Editing a nanobody against a bacterial transcriptional regulator

The target is a bacterial transcriptional regulator, possibly a single domain of it: MANEICPVRDVIARISDKWSILSIYALGAYGKLRFSELIHKIDGISHRMLTVTLRNLEGDGYIKRTVYAEVPPRVDYELTELGRSLMQELSGIIGWAEKNGKEILAFRNKK

The starting nanobody, numbered sequentially along its chain, is: QVQLVESGGGLVQPGRSLRLSCAASGYTGEINYAAWYRQAPGKQRELVASILGSGRAFYADSVKGRFTISRDNGKNTVYLQMNSLKPEDTAVYYCNVNGKNYWGQGTQVTVSS

The two are predicted to dock like this:
């Protein structure tokens, strides 16, 4: 195992999947959400995939997980300050995709 | 280096309107993300509204239909129009522009009959 990790490569690799991006986006757009609300906001994500995604995002400091001792237990997720700064960068890319999506699909479908 | 100054709060009767402003000094780009948060005494801070670079806006259920977030990139300013105010809207309101926060002062909104 390397003693140093290139921060740029590592950071990008860990957030480059669609589920990480969509999870940060949902929390940035709607604020604090429960797991069940995230499942509904992120079309097509499985329970298992959201679990893995949220653990990775929490481990890197983009989200905060808060557990309430209720019956049944309640767990809330929200962006940290670092997560909000990442959301700002992602929102630009998402906006770009919204503006250019039809053109991109048109090129894809020419074949 | 970016500084956020919230303004526009005040004491109003239920059913009235207020417009909050958040000026982002030192900022030199498009506002790609902005949000308003609020915190009542003894309660957790909550997100009230957010707006993306595309102009698409999102709202907490408790304010949907009553509040409108907007931005003016020419003035580096984000707004929150608050209509049909209720006593439960009483809180200090804070803004966030492009991921930066300032939790020191905010602007107080008090809705009292």
């Amino acid at each position: 195992m390397a003693n140093e990790i290139c921060p740029v490569r590592d950071v990008i690799a860990r957030i480059s999947d669609k589920w990480s991006i969509l999870s940060i986006y949902a929390l940035g757009a709607y604020g604090k959400l429960r797991f069940s609300e995230l499942i509904h906001k992120i079309d097509g994500i499985s329970h298992r995939m959201l679990t893995v995604t949220l653990r990775n995002l929490e481990g890197d400091g983009y989200i905060k997980r808060t557990v309430y001792a209720e019956v049944p237990p309640r767990v809330d997720y929200e962006l940290t300050e670092l997560g909000r700064s990442l959301m700002q960068e992602l929102s630009g890319i998402i906006g770009w995709a919204e503006k250019n999506g039809k053109e991109i699909l048109a090129f894809r479908n020419k074949k | 280096q970016v500084q956020l100054v919230e303004s526009g709060g005040g004491l109003v009767q239920p059913g009235r309107s207020l417009r909050l402003s958040c000026a982002a000094s030192g900022y030199t780009g498009e506002i790609n993300y902005a949000a308003w948060y609020r915190q009542a005494p003894g309660k957790q801070r909550e997100l009230v509204a957010s707006i993306l670079g595309s102009g698409r806006a999102f709202y907490a259920d408790s304010v949907k239909g009553r509040f409108t977030i907007s931005r003016d990139n020419g003035k580096n300013t984000v707004y929150l129009q608050m209509n049909s105010l209720k006593p439960e809207d009483t809180a200090v309101y804070y803004c966030n522009v492009n991921g930066k926060n300032y939790w020191g002062q905010g602007t107080q909104v008090t809705v009292s009959s």

All structures and binding outcomes here are computed predictions, and none has been tested by experiment.

Step 1. The edit Y33R, in the binder's CDR1, gives a variant predicted to bind more weakly than the starting design, our first running best. The original tyrosine hydrogen-bonds to the backbone of target G28 and rests against target G28, M87 and Q88. With arginine, no reliable bound arrangement emerges. Glycine has no side chain and leaves the helix backbone exposed, so a flat ring plausibly covers this spot better than a flexible, charged chain. Y33 stays.

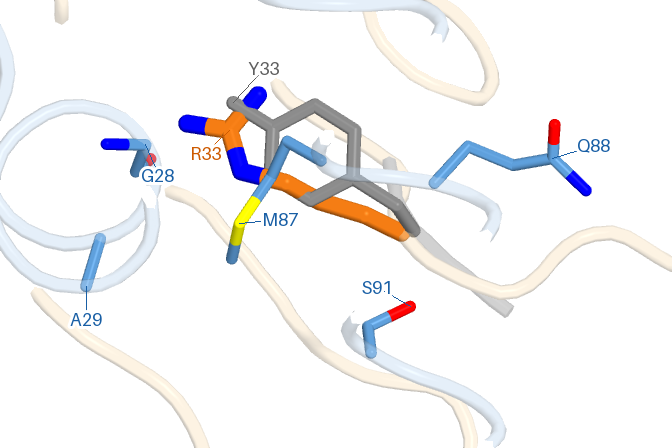
Y33R laid onto the earlier pose near target G28, M87 and Q88, with the old side chain gray, the new one orange and target residues blue. The close-ups each come from a single predicted structure, whose polar contacts are dashed; the text counts only contacts that most of the models share.

Step 2. The predicted consequence of F58L, in CDR2, is weakened binding. The binder's phenylalanine lies against target Y25, A29 and Y30, a helical patch with tyrosine rings around a small methyl group. The leucine variant cannot be placed with confidence. Leucine is still hydrophobic, but it probably lacks the breadth to span this patch, and F58 is kept.

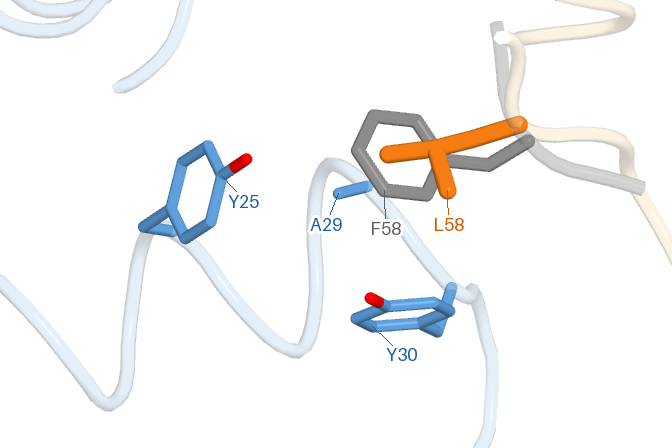
F58L beside target Y25, A29 and Y30.

Step 3. With R56A, also in CDR2, affinity is estimated to be lower than that of the running best. The arginine only grazes target Y25 and E98, yet the alanine variant has no dependable pose. Such light contact does not explain the loss, although attraction between the arginine and the target's glutamate may contribute. R56 remains.

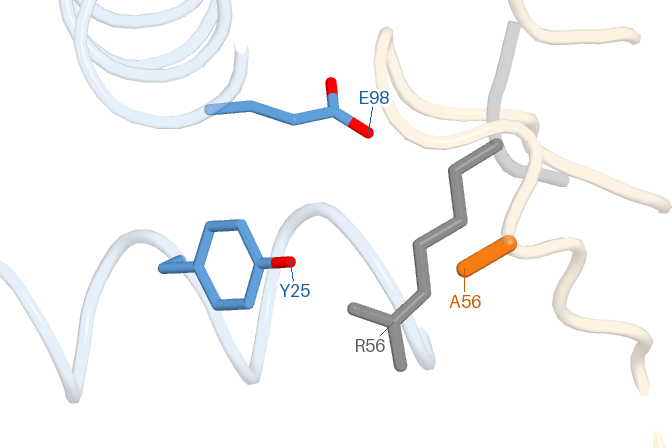
R56A near target Y25 and E98.

Step 4. After N32R in CDR1 and L52F in CDR2, predicted affinity is greatly improved. Binder N32 had a backbone hydrogen bond to target S91, whereas R32 merely brushes target Q88, E89 and S91. Binder L52 touched target Y25 and S91, and the larger F52 extends that contact to target A29 and M87. Binder L47 and S50 also settle against target Y30 and A29, respectively. Fuller nonpolar packing is a plausible cause, but neither edit is tested alone, so the credit belongs to the pair. Both enter the running best.

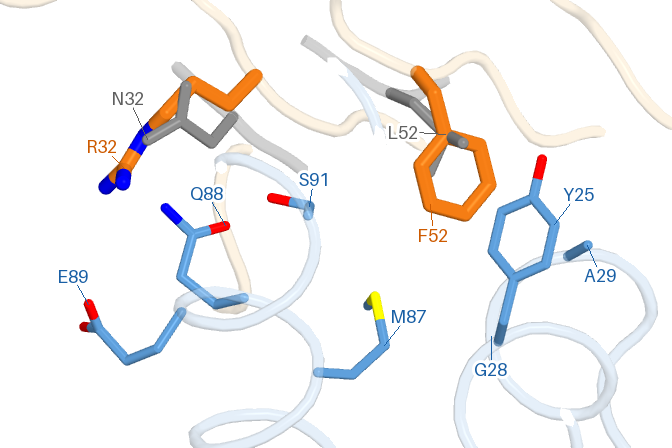
N32R and L52F among target Y25, A29, M87, Q88, E89 and S91.

Step 5. The S50G variant, altered in CDR2, is expected to bind much more weakly than the running best. The binder's serine fits against target A29 and hydrogen-bonds to its backbone. Glycine removes the hydroxyl and adds flexibility, and the model no longer settles on a trustworthy complex. This suggests that a small polar side chain can be an important anchor. S50 is retained.

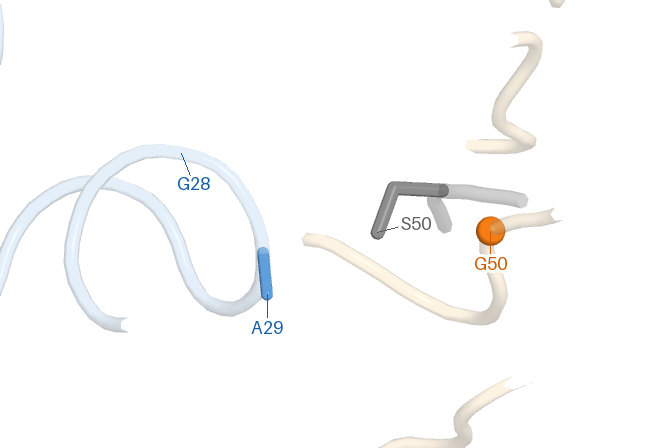
S50G next to target G28 and A29.

Step 6. The modelled consequence of G99W, in CDR3, is strengthened binding. The glycine hardly reached target Q88. Tryptophan hydrogen-bonds to the backbone of target G28 and lies against target G28, R84, M87, Q88 and S91, apparently filling vacant space with a broad ring that also carries a hydrogen-bond donor.

Its neighbours adjust: binder R32 now bonds to the backbone of target Q88 and leans on target S91, while binder Y33, S50 and F52 give up packing against target M87, A29 and S91, respectively. Binder D61 also comes near the like-charged target E37. The gains appear to outweigh these costs, and W99 is carried forward.

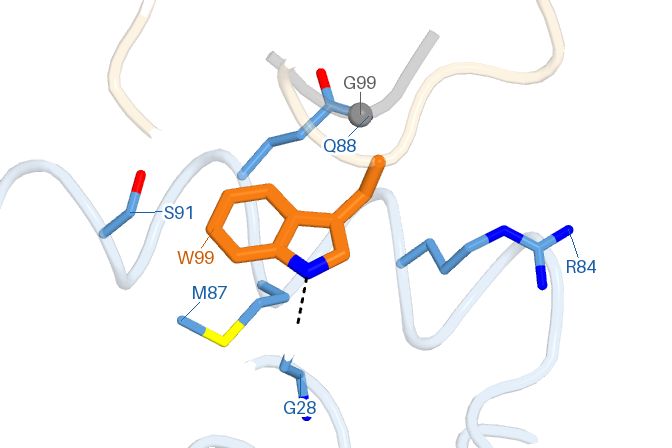
G99W with target G28, R84, M87, Q88 and S91.

Step 7. Combining Y33L and R56H gives an estimated affinity below that of the running best. Binder L33 loses the tyrosine's hydrogen bond and keeps only a faint touch on target G28. Binder H56 does more than the arginine did, hydrogen-bonding to target Y25 and E98 and packing against target Y25, I94 and G95. The pose shifts, however, breaking the bonds from binder R32 to target Q88 and from binder Q44 to target K32. New contacts in one place need not repay losses elsewhere, and neither edit is kept.

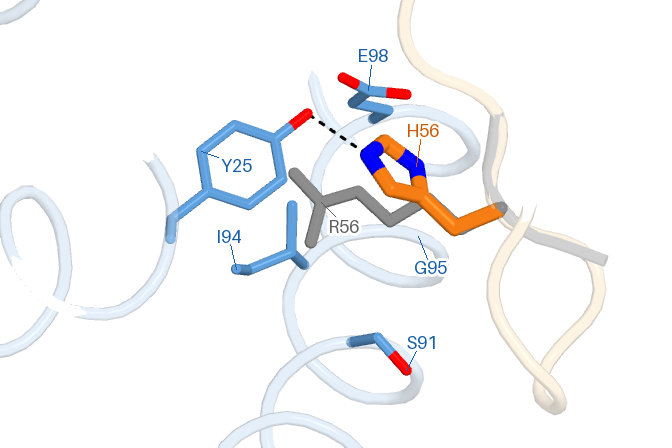
R56H near target Y25, I94, G95 and E98, with the old binder laid onto the new pose.

Step 8. With Y33L alone, predicted affinity is sharply reduced. The ring and its hydrogen bond at target G28 are gone, and no convincing pose remains. A branched aliphatic side chain seems a poor substitute on this surface. The milder loss in step 7 suggests that H56 partly compensated there. The running best is unchanged.

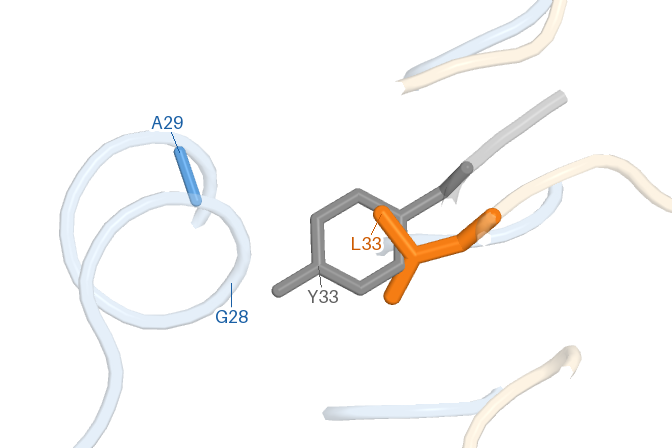
Y33L beside target G28 and A29.

Step 9. The variant with R32W and Y33W is predicted to bind far more weakly than the running best. Binder R32 had bonded to the backbone of target Q88 and rested on target S91 and G92, while binder Y33 covered target G28. With adjacent tryptophans, the binding mode becomes uncertain. They may crowd CDR1 against the target, though the fault cannot be assigned to either one. Both are dropped.

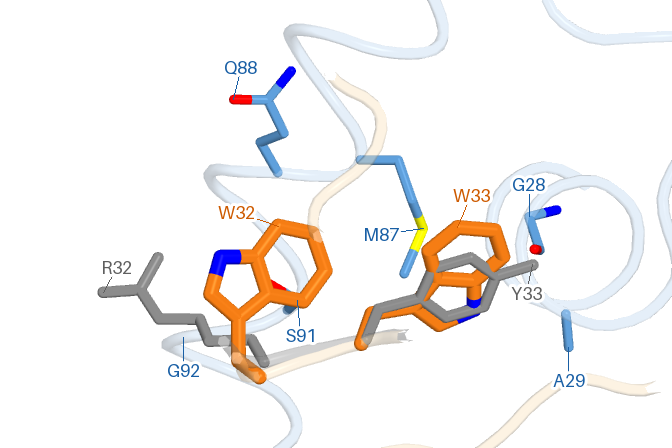
R32W and Y33W laid onto the earlier pose near target G28, Q88, S91 and G92.

Step 10. The expected consequence of S50Y with F58Q is greatly weakened binding. These edits replace the serine that bonds to the backbone of target A29 and the ring that covers target Y25, A29 and Y30. No reliable complex results. Tyrosine may be too bulky for the serine's place, and glutamine offers less nonpolar surface than phenylalanine, so either could be responsible. Neither is adopted.

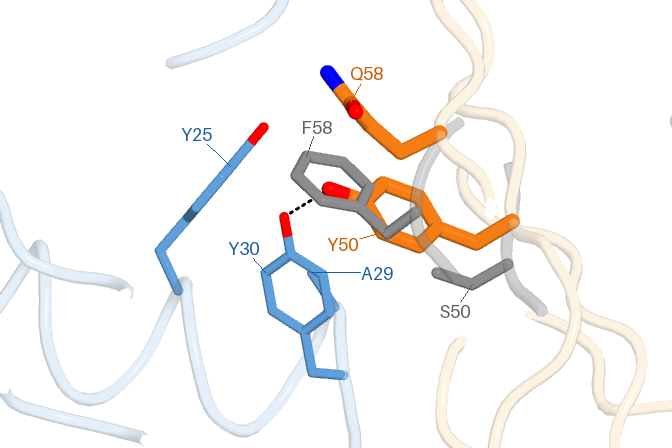
S50Y and F58Q by target Y25, A29 and Y30.

Step 11. For S50Y paired with W99Y, affinity is estimated to be far lower than that of the running best. The binder again loses the serine that bonds to target A29, along with the tryptophan that reaches from target G28 to M87 and Q88, and its placement is uncertain. Both variants containing Y50 fare badly, which fits a shortage of room there, but each carries another edit. S50 and W99 stay.

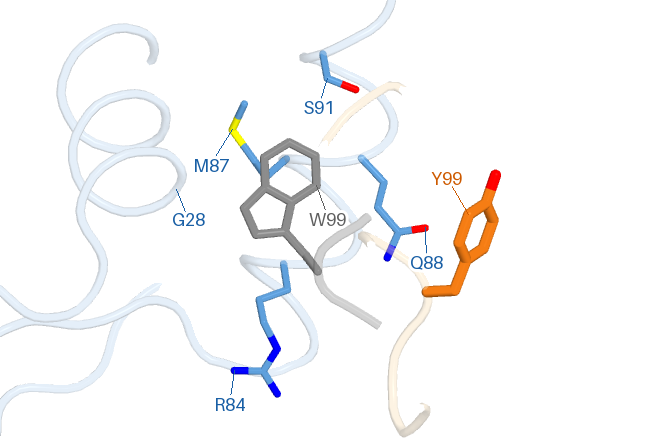
W99Y laid onto the earlier pose among target G28, R84, M87, Q88 and S91.

Step 12. After Y33S and the CDR2 edit S54R, modelled affinity is strongly reduced. Binder S33 leaves target G28 and hydrogen-bonds to target Q88 instead. Binder S54 had a hydrogen bond to target E98, but R54 finds no lasting contact despite its complementary charge. In the shifted pose, binder R32 trades its bond to target Q88 for a salt bridge with target E89, and binder L47 leaves target Y30. The new polar contacts apparently cannot replace the original fit, and both edits are discarded.

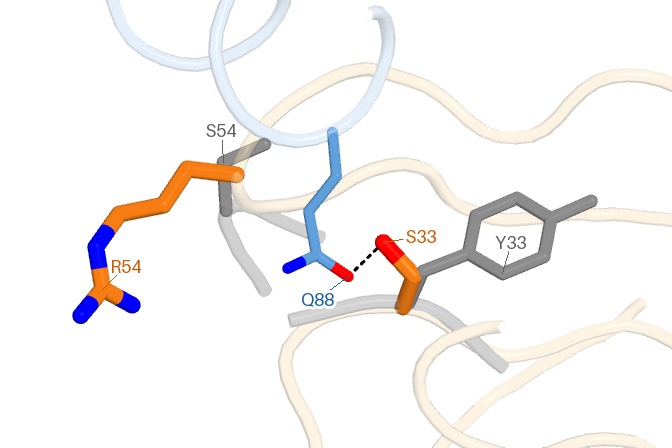
Y33S and S54R with target Q88, the old binder laid onto the new pose.

Step 13. The Y33V variant is computed to bind much more weakly than the running best. Valine is probably too short to reach target G28, and it makes no stable contact with the target. Binder R32 also loses its bond to the backbone of target Q88. A salt bridge forms between binder R56 and target E98, but it does not rescue the design. Y33 stays.

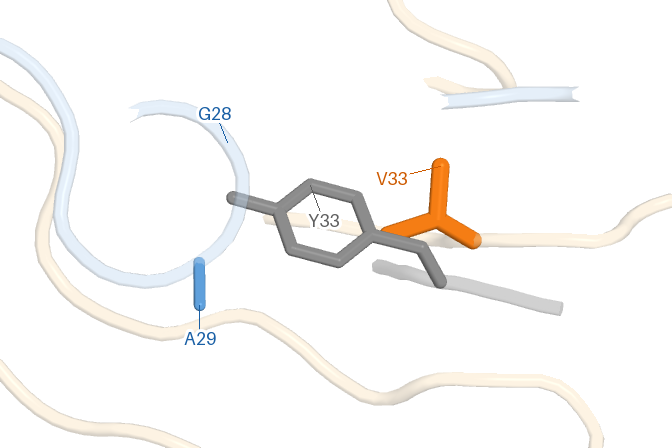
Y33V near target G28 and A29.

Step 14. The predicted consequence of K100Y, in CDR3, is greatly weakened binding. The binder's lysine both packs against target Q88 and hydrogen-bonds to it, while tyrosine keeps only the packing. Binder Y33 also loses its packing on target G28, and binder R32 its packing on target S91, although binder R56 gains a salt bridge to target E98. A flexible donor seems to suit the glutamine better than a rigid ring that disturbs its neighbours. K100 is kept.

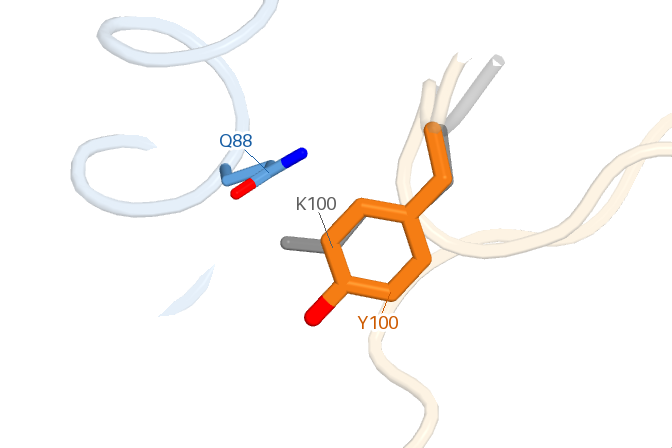
K100Y beside target Q88.

Step 15. With F58Q alone, affinity is estimated to be far below that of the running best. Glutamine touches target Y30 and hydrogen-bonds to it, but gives up the phenylalanine's contact with target Y25 and A29. Binder Y33 and F52 lose packing on target G28 and M87, respectively, and binder S54 loses its bond to target E98. New hydrogen bonds from binder Y37 and N96 to target R84 do not make up the difference. The ring appears to seat the wider interface, so F58 remains.

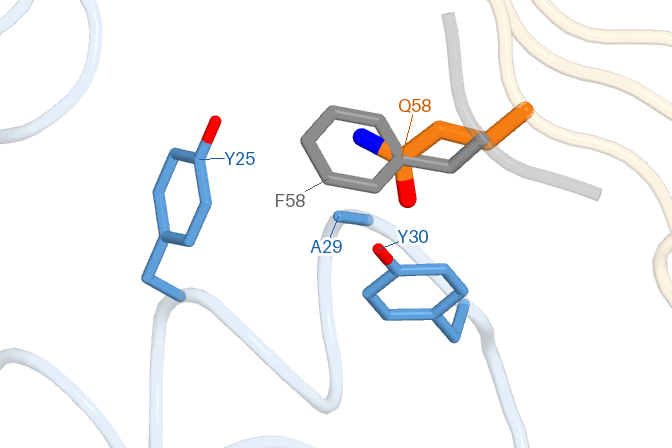
F58Q next to target Y25, A29 and Y30.

Step 16. After Y33F, predicted affinity is improved. Phenylalanine keeps the packing against target G28 while giving up the hydrogen bond to its backbone. Together with the leucine and valine results, this suggests that the ring matters more than the hydroxyl. The contacts do not explain the gain itself. One possibility is that, with binder W99 already bonding to that backbone, the hydroxyl no longer repays the cost of shedding water. F33 joins the running best.

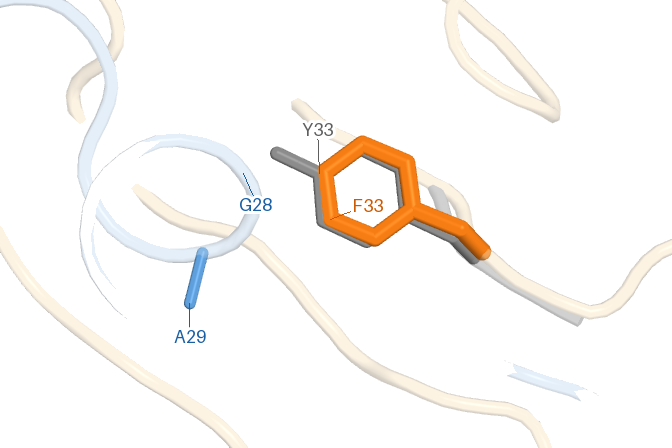
Y33F beside target G28 and A29.

Step 17. The variant with F58L and the CDR3 edit N98S is expected to bind far more weakly than the running best. Binder L58 retains only target Y30 from the phenylalanine's patch, and binder F52 loses contact with target M87. Binder N98 had a backbone hydrogen bond to target Q88, which S98 scarcely touches. The lost ring coverage agrees with steps 2 and 15, although the share due to N98S is unknown. Neither edit is kept.

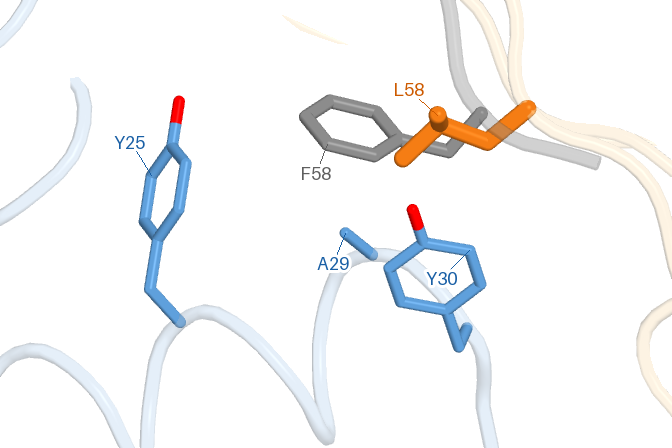
F58L near target Y25, A29 and Y30.

The best design overall is the one from step 16, carrying N32R, Y33F, L52F and G99W. It has a confidently modelled interface and is predicted to bind much better than the start. Its sequence is: QVQLVESGGGLVQPGRSLRLSCAASGYTGEIRFAAWYRQAPGKQRELVASIFGSGRAFYADSVKGRFTISRDNGKNTVYLQMNSLKPEDTAVYYCNVNWKNYWGQGTQVTVSS

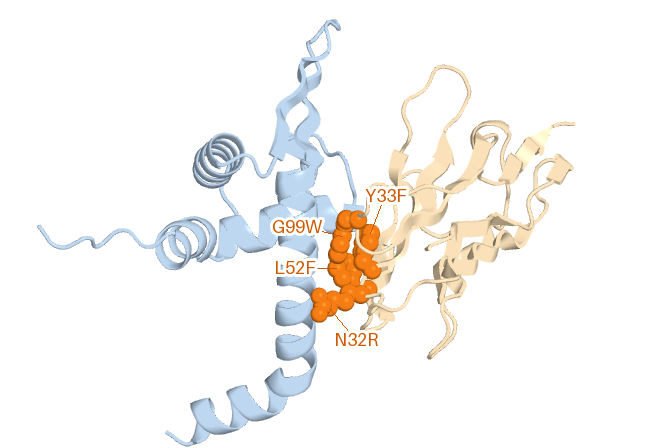
The final complex, with the target pale blue, the binder pale orange and the side chains that differ from the start as orange spheres.

For this target, the predictions favor aromatic coverage of the helical surface formed by target Y25, G28, A29, Y30 and M87. On the binder, that means phenylalanine at 33 over target G28, phenylalanine at 58 across the tyrosine patch, and tryptophan at 99, which combines broad packing with a backbone hydrogen bond. F52 adds to this surface, although its predicted benefit is established only together with R32.

Around these rings, the predictions favor polar residues that fit closely. Binder S50 bonds to the backbone of target A29, binder S54 to target E98, and binder R32, N98 and K100 to target Q88. Arginine is preferred to alanine at binder position 56. The binder's framework also takes part, though no edit tests it: Q44 bonds to target K32 and Y68, L47 rests on target Y30 and G31, and D61 pairs with target K41 despite lying near target E37.

The predictions argue against replacing the rings at binder positions 33 and 58 with aliphatic or polar side chains, removing the serine side chain at 50, or putting tyrosine at 100. Extra bulk at 50 and paired tryptophans at 32 and 33 also look unfavorable, on less direct evidence. A new hydrogen bond or salt bridge is not expected to help when it comes at the cost of the aromatic packing.